Editing an antibody against a sorting domain from Ignavibacteria

An arginine on a strand, flanked by aromatic side chains and glutamates, distinguishes this site on the secretion system C-terminal sorting domain-containing protein from unclassified Ignavibacteria. The sequence shown may be one domain of that protein.

Target: MNNLVPSEFYLGQNYPNPFKEKTTIKYCVAYKTKVQITVYNSEGKEIEKLVDEEKNPGTYEVEFQSAVGSRQLAKGNYFYRLEAGSYSSEKKMQIIK

Starting antibody Fv: VH: QVQLVQSGAEVKKPGSSVKVSCKASGGTFDNNENSWVRQAPGQGLEWMGWISAVRDKTNYAQKFQGRVIITADESSNTAYMELNSLKSEDTAVYYCAKNRWFPPSKESGRWLLYILIWGQGTMVTVSS VL: DIVLTQTPLSLPVSLGDQASISCRSSQSLLYDNGIQNLHWYLQKPGQSPKLLIYKASDRFSGVPDRFSGSGSGTDFTLKISRVEAEDLGVYFCSQGSYYSPITFGAGTKLELK

Modelled complex:
Amino acid sequence: MNNLVPSEFYLGQNYPNPFKEKTTIKYCVAYKTKVQITVYNSEGKEIEKLVDEEKNPGTYEVEFQSAVGSRQLAKGNYFYRLEAGSYSSEKKMQIIK
Amino acid sequence: QVQLVQSGAEVKKPGSSVKVSCKASGGTFDNNENSWVRQAPGQGLEWMGWISAVRDKTNYAQKFQGRVIITADESSNTAYMELNSLKSEDTAVYYCAKNRWFPPSKESGRWLLYILIWGQGTMVTVSS
Amino acid sequence: DIVLTQTPLSLPVSLGDQASISCRSSQSLLYDNGIQNLHWYLQKPGQSPKLLIYKASDRFSGVPDRFSGSGSGTDFTLKISRVEAEDLGVYFCSQGSYYSPITFGAGTKLELK
């Protein structure tokens, strides 16, 4: 039974939002393809690639952290973009302190 | 597959306005990074403007500044283009188009784009 | 605005011919990391345009390998190694950026002799 396999691509709004340290991004993959999820700052510069690989159909989550090792992101608006075949979507997220 | 489905053909009088809708179908997804491009009969492609709803930004070609309004409604996955003060030279097929933005490098905020998906087009005829 | 000049404007062919279409830009389209910001669309008769080649040389998903794009800076070429009936239509080159207008070449009509 494949009722849990998504029929459509989807990029979820991160939760929590706004967030201090960690947030989770849900997404759906409708058919096997290369999936990229990339985080950008408000100036359009890349911060991190959260996903950059081929994915089977399914529902997924990925975590994003405002601090990893010595990197500490400033409070403010950030953007994450999912690109998979012809599907493309972008969402805004907010880091607070 | 994602498709862009536009509203149907329209016949308009000079001086009136037209509003063309463009709905993403084939899935629930957010919008949108849309351009609007028109093509007069037998002519090439002419970009009118784009919207990025997530970034709350629009950019219009100078030729259409003041006459065109591009909007998006995220709840309905629908983008709109309204062209005011129509003239006979506005007779054309109007395409909505989904942009794909990309930076040329990690360090560059100079984003570039190509058009990923085109709608089927909406013929707008302006005649007296 | 960046002007894109296509040649030829009309390209009559027989099926199975090689075809070559040129696009010249008024400004360099070479960006950081060697990115060539030039894209090609095909508009088949009675249809909307569809993406064919992006970033000068990358084929979009589902585009046959008989299509190839090349070029650098201001001079770009689209080649079709063996023209098939489904390849007929008008080819447009294009460039776009966040900070400047999107522009198109005038188009090249690929048609049977």

Numbering runs sequentially along each chain. All structures and outcomes here were computed by a predictive model, and none was measured in an assay.

The first variant combined heavy-chain T28N, W101M and E107D. T28 had hydrogen-bonded to target E8, W101 had grazed target R81 and E83, and E107 had brushed target K45. Predicted binding improved, and all three edits entered the running best. N28 now lay lightly against target Y87, while the other two kept their faint contacts, so the interface offered no clear explanation.

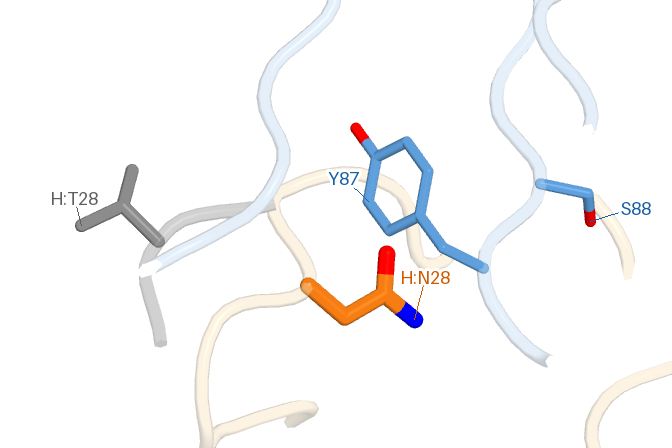
Heavy-chain T28N near target Y87 and S88, with the old side chain gray, the new one orange and target residues blue. Each close-up shows one of several predicted models, with close polar atoms joined by dashes; the description keeps to bonds found in a majority of the models.

Heavy-chain V54H and W111S came next. V54 had nestled against target F79, E90, K91 and K92; W111 had rested on target Y40, G44 and R81, hydrogen-bonding to the G44 backbone. Predicted binding was sharply reduced, and the model could not place the antibody reliably. Disturbing both packed patches probably removed too much support.

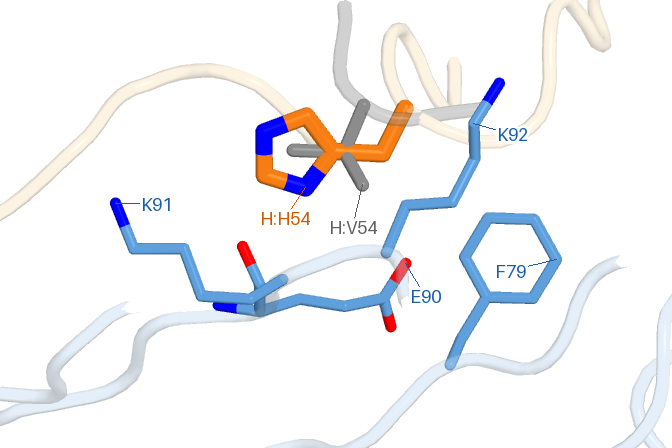
Heavy-chain V54H with target F79, E90, K91 and K92.

Heavy-chain G27E, F29Y, R100L and D107T replaced residues with only light contacts: G27 with target E8 and F9, F29 with target Y87, R100 with target E83, G85, S86 and S88, and D107 with target K45. A large reduction in predicted binding followed. Y29 settled against target Y87, but E27 and L100 had no lasting partners, and heavy-chain D56 lost its salt bridge to target K92. Leucine may have suited the polar patch poorly.

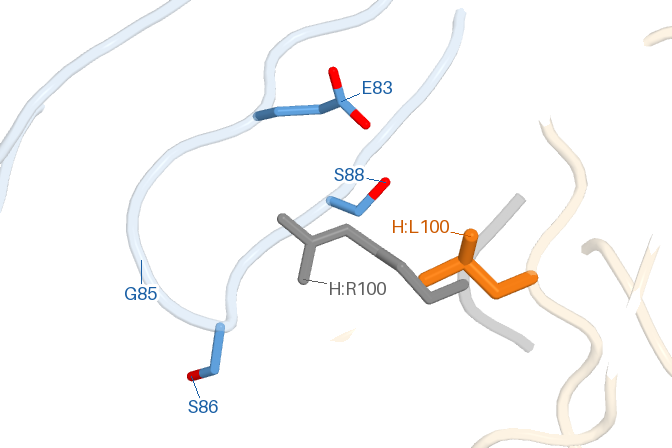
Heavy-chain R100L with target E83, G85, S86 and S88.

Heavy-chain N32L was paired with light-chain N33D and D58N, all at positions without steady target contact. Predicted binding was reduced. The new residues also stayed clear, yet heavy-chain V54 and D56 let go of target K92, suggesting an indirect effect on the loops.

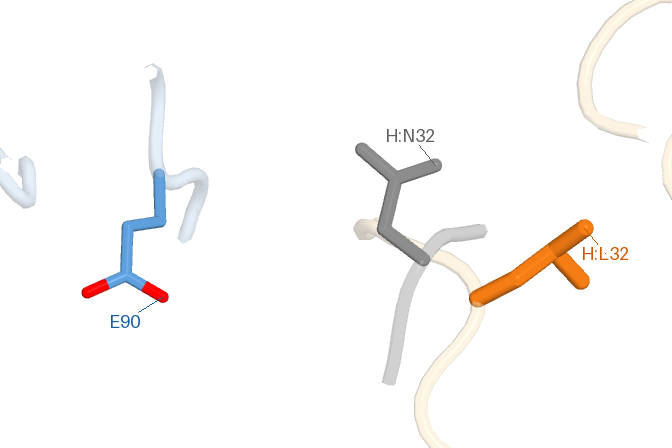
Heavy-chain N32L near target E90.

In heavy-chain D30N, D107M and L116V, the aspartate at 30 had hydrogen-bonded to target S89 and the E90 backbone, while D107 and L116 had skimmed target K45 and S86. This variant reduced predicted binding. N30 bonded to target Y87 and S89, but M107 and V116 lost contact, and heavy-chain K106 lost its backbone hydrogen bond to target E46. The new bonds apparently did not compensate.

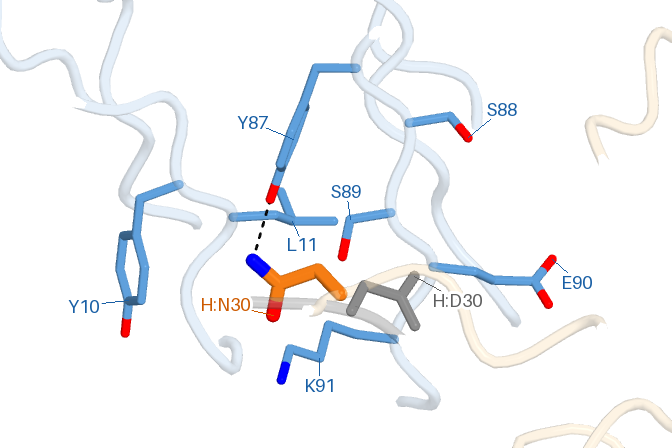
Heavy-chain D30N with target Y87, S89 and E90.

Heavy-chain F29L, D30F, S108T and G109R altered the same hydrogen-bonding aspartate, its neighbor beside target Y87, and two small residues skirting the target loop around G44. Predicted binding was reduced. The pose shifted, and of the four only T108 held a contact, against target G44. Phenylalanine cannot reproduce aspartate's side-chain hydrogen bonds, which may have contributed.

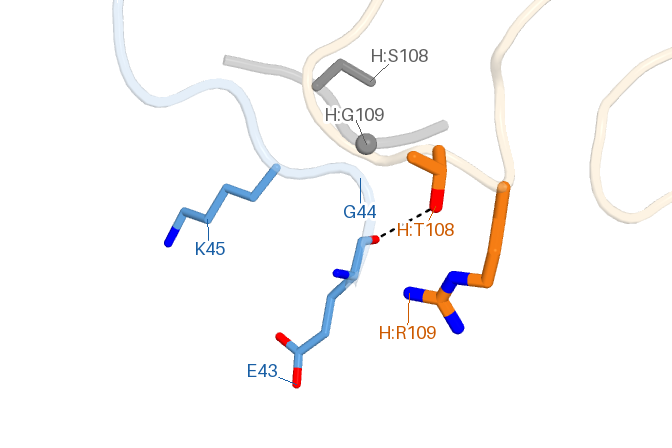
Heavy-chain G109R and S108T with target E43, G44 and K45.

Heavy-chain N28Q, F29V and R100T changed two residues grazing target Y87 and the arginine near target G85. The result was reduced predicted binding. T100 hydrogen-bonded to target R81 and S88, but the salt bridge from heavy-chain D56 to target K92 disappeared, perhaps offsetting that local gain.

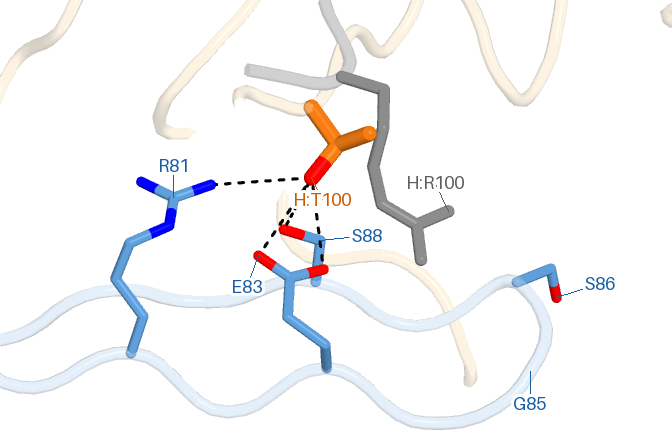
Heavy-chain R100T with target R81, E83 and S88.

Before the heavy-chain edits P103N and K106T, the proline had brushed target Y40, and the lysine had lain against target E46, bonded backbone to backbone. Predicted binding was reduced. N103 reached the target G44 backbone, but T106 only skimmed target K45 and E46. A short, branched side chain probably covered this edge less well.

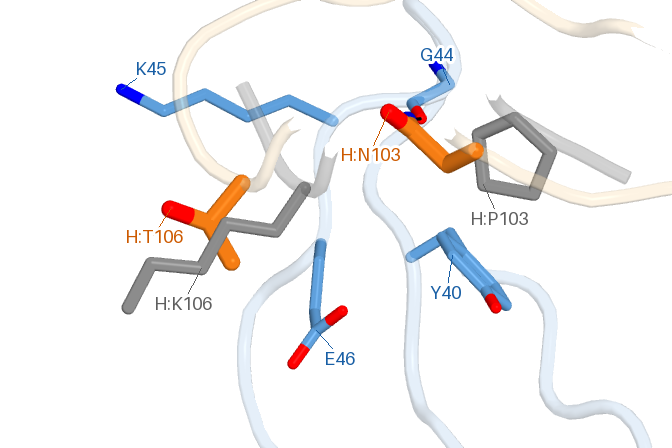
Heavy-chain K106T and P103N with target Y40, G44, K45 and E46.

Heavy-chain F29V, D107E and W111T changed two marginal contacts, with target Y87 and K45, and the tryptophan spanning target Y40, G44 and R81. Again the model predicted reduced binding. V29 and E107 lost touch; T111 kept a hydrogen bond to the target G44 backbone but none of the packing. The ring's broad surface therefore seemed to matter beyond its hydrogen bond.

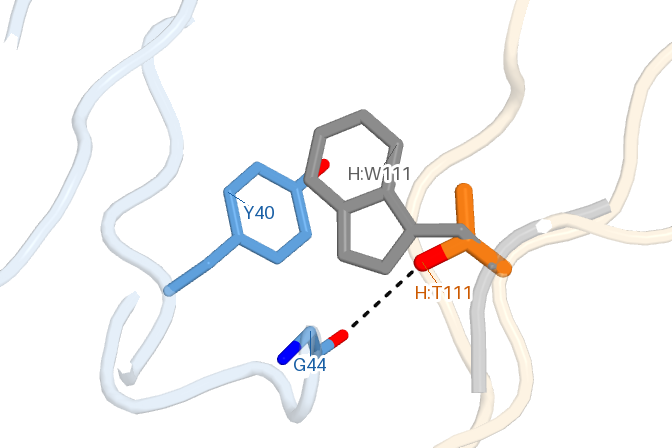
Heavy-chain W111T with target Y40 and G44.

Heavy-chain N34L, P104V and I115L came with light-chain D58N; none of the old residues had steadily touched the target. Predicted binding improved, and the running best took all four edits. The replacements stayed off the target, but heavy-chain R55 now leaned on target E90. Subtle changes in loop support were a possible cause. Light-chain D58N had also appeared in a losing variant, so its own effect remained unknown.

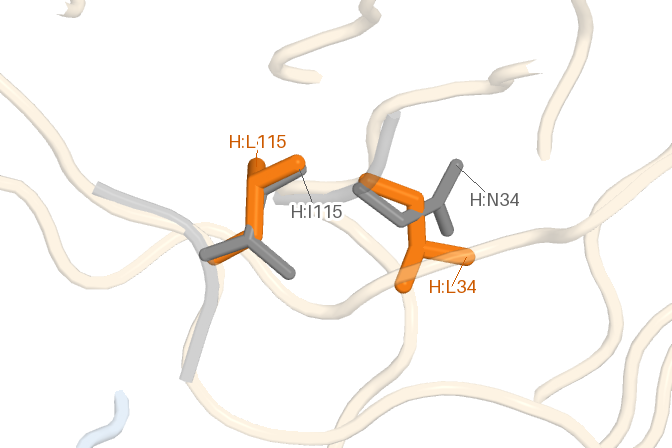
Heavy-chain N34L and I115L, with no target residue close enough to draw.

The next variant carried heavy-chain M101W, D107N and L116F with light-chain F60W. By then M101 bonded to target R81 through its backbone, D107 and L116 grazed target K45 and S86, and F60 had no steady partner. Predicted binding was essentially unchanged, so the running best stood. W101 kept the backbone bond, which needs no particular side chain. Light-chain W60 met target S86 while heavy-chain R55 lost its packing against target E90, possibly an even trade.

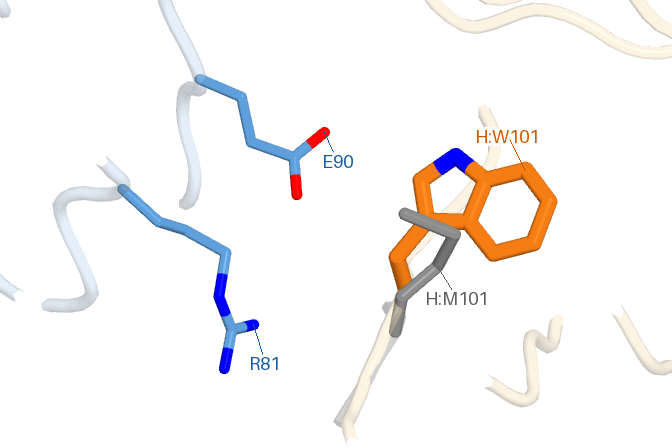
Heavy-chain M101W with target R81 and E90.

Heavy-chain N28E, F29L and P103E were tried together. N28 now lay against target E8 and Y10, with a backbone bond to E8; F29 skimmed target S86 to S88, and P103 target Y40. Predicted binding was reduced. E28 switched to a salt bridge with target K91, L29 lost contact, and E103 sat near target E46, where like charges probably repelled.

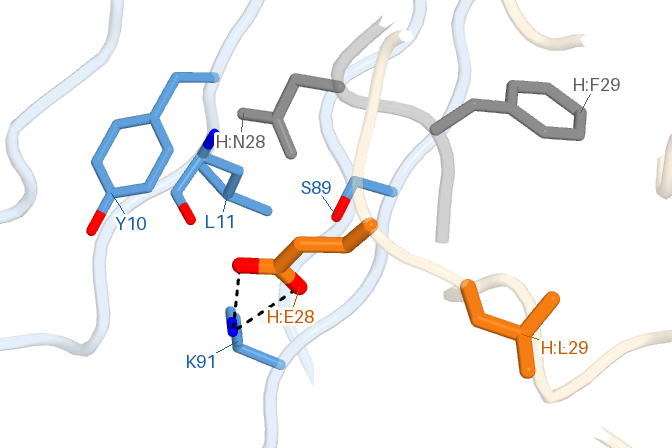
Heavy-chain N28E and F29L with target Y10, L11, S89 and K91.

Heavy-chain V54H, R55H and D107E replaced the valine beside target F79, the arginine lying on target F79 and salt-bridged to target E90, and the aspartate near target K45. Predicted binding was greatly reduced, with no dependable placement of the antibody. Histidine is bulkier than valine and mostly neutral, so it could plausibly preserve neither the fit nor the charge pair.

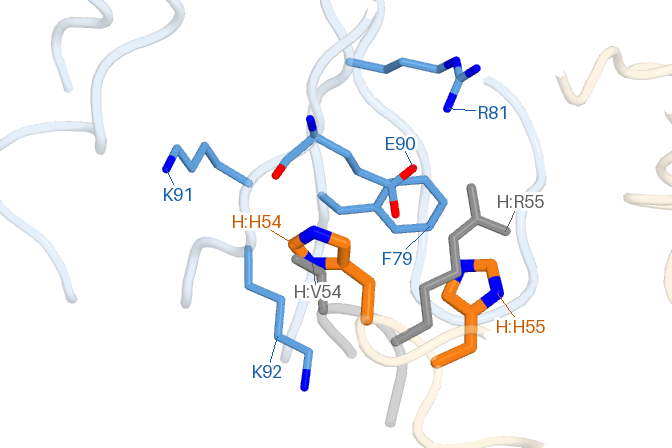
Heavy-chain V54H and R55H with target F79, R81, E90, K91 and K92.

Heavy-chain V54T, D107E, W111R and L116V changed both packed patches, around target F79 and Y40, plus light contacts with target K45 and S86. The reduction in predicted binding was severe, and no trustworthy pose emerged. Threonine is valine's size but polar, and arginine would bring positive charge toward target R81; either could have been responsible.

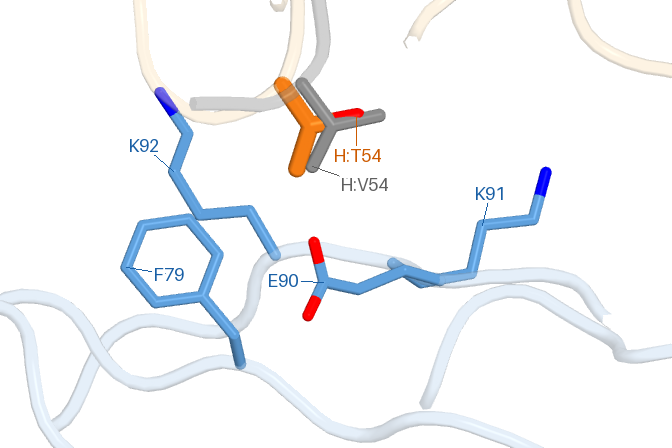
Heavy-chain V54T with target F79, E90, K91 and K92.

Light-chain D32E and Y99D involved residues with no lasting target contact. Predicted binding improved, and both edits joined the running best. Neither new residue engaged the target, and the contacts did not explain the gain.

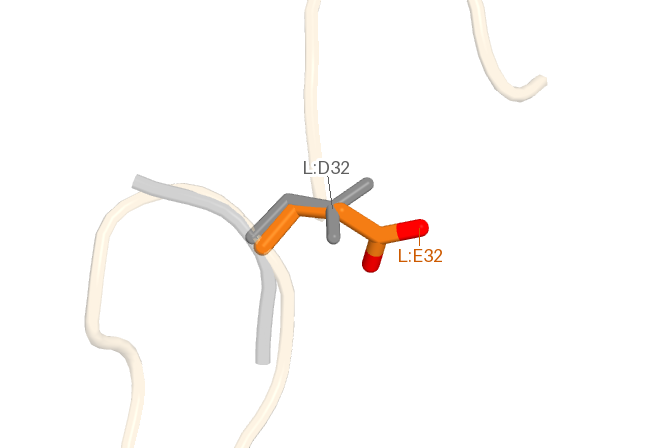
Light-chain D32E, with no target residue close enough to draw.

Heavy-chain K106M, S108F and G109A replaced the lysine bonded to target E46 and two small residues skimming the target loop at K45. Predicted binding was strongly reduced. M106 still touched target E46 but lacked the backbone bond, F108 found no partner, and A109 pressed against target G44 and K45. Added bulk and the loss of glycine's flexibility may have distorted the loop.

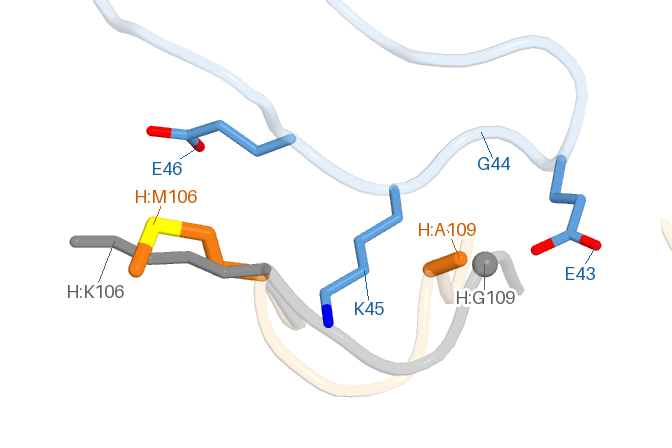
Heavy-chain G109A and K106M with target E43, G44, K45 and E46.

Heavy-chain R100I and D107E accompanied light-chain Q36N. R100 now hydrogen-bonded to the target G85 backbone, D107 grazed target K45, and Q36 had no steady contact. The variant showed reduced predicted binding. I100 lost contact, and heavy-chain E33 lost its salt bridge to target R81. With leucine, threonine and isoleucine all in losing variants, arginine's polar reach seemed useful.

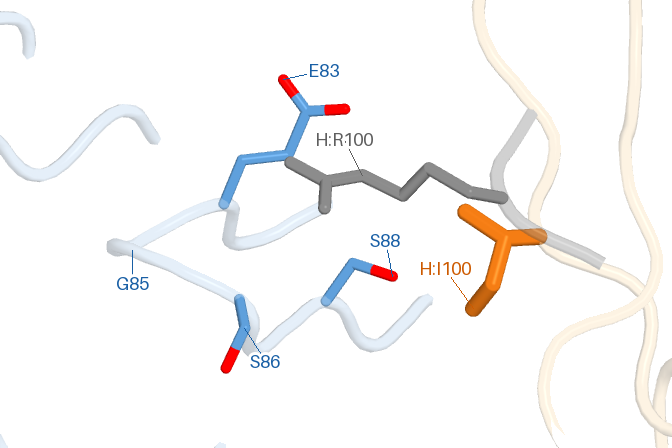
Heavy-chain R100I with target E83, G85, S86 and S88.

Heavy-chain G27E, D30Y, E33Y and G109V replaced glycines near target E8 and G44, the aspartate bonded to target S89, and the glutamate paired with target R81. Predicted binding was reduced by a wide margin. E27 met target Y87, Y33 bonded to target E90, and V109 pressed on target E43 and K45, but Y30 had no partner. Losing the salt bridge, with heavy-chain R100 now near the like-charged target R81, probably outweighed these additions.

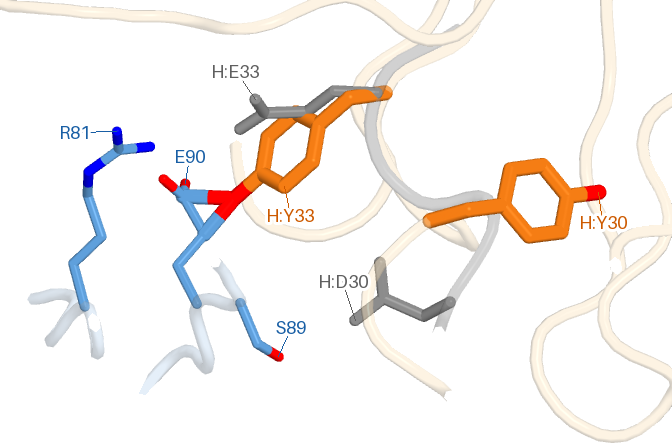
Heavy-chain E33Y and D30Y with target R81, S89 and E90.

The overall best carried heavy-chain T28N, N34L, W101M, P104V, E107D and I115L, with light-chain D32E, D58N and Y99D. Its predicted binding was greatly improved over the start, and its interface was modelled with confidence.

Final antibody Fv: VH: QVQLVQSGAEVKKPGSSVKVSCKASGGNFDNNELSWVRQAPGQGLEWMGWISAVRDKTNYAQKFQGRVIITADESSNTAYMELNSLKSEDTAVYYCAKNRMFPVSKDSGRWLLYLLIWGQGTMVTVSS VL: DIVLTQTPLSLPVSLGDQASISCRSSQSLLYENGIQNLHWYLQKPGQSPKLLIYKASNRFSGVPDRFSGSGSGTDFTLKISRVEAEDLGVYFCSQGSYDSPITFGAGTKLELK

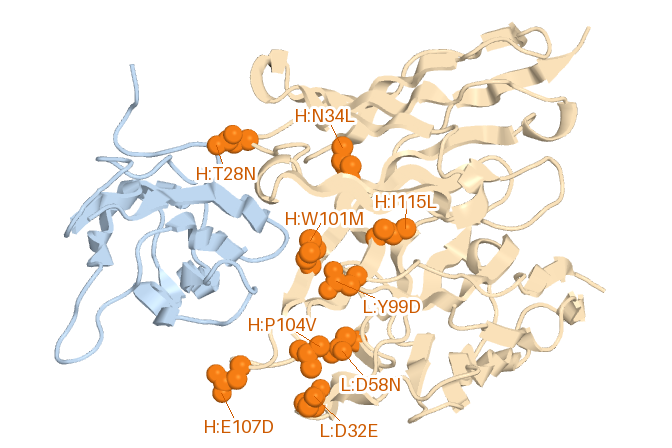
The final complex, with the target pale blue, the binder pale orange and side chains differing from the start as orange spheres.

The predictions favored an interface carried by the heavy chain, although grouped edits left each position's role an inference. They favored a compact hydrophobic residue, heavy-chain V54, against target F79 and E90 to K92, and a broad aromatic ring, heavy-chain W111, across target Y40, G44 and R81. Charges were matched by heavy-chain E33 with target R81, heavy-chain R55 with target E90, and heavy-chain D56 with target K92.

At the rim, the model preferred small polar residues, heavy-chain N28 and D30, for target E8 to Y10 and S89, and long basic ones, heavy-chain R100 and K106, for target G85 and E46. It disfavored variants that replaced the valine or tryptophan, enlarged heavy-chain G27 or G109, put aromatics at heavy-chain position 30, or added an acid beside target E46. Predicted gains came from edits at the margins or away from the target that left the central contacts in place.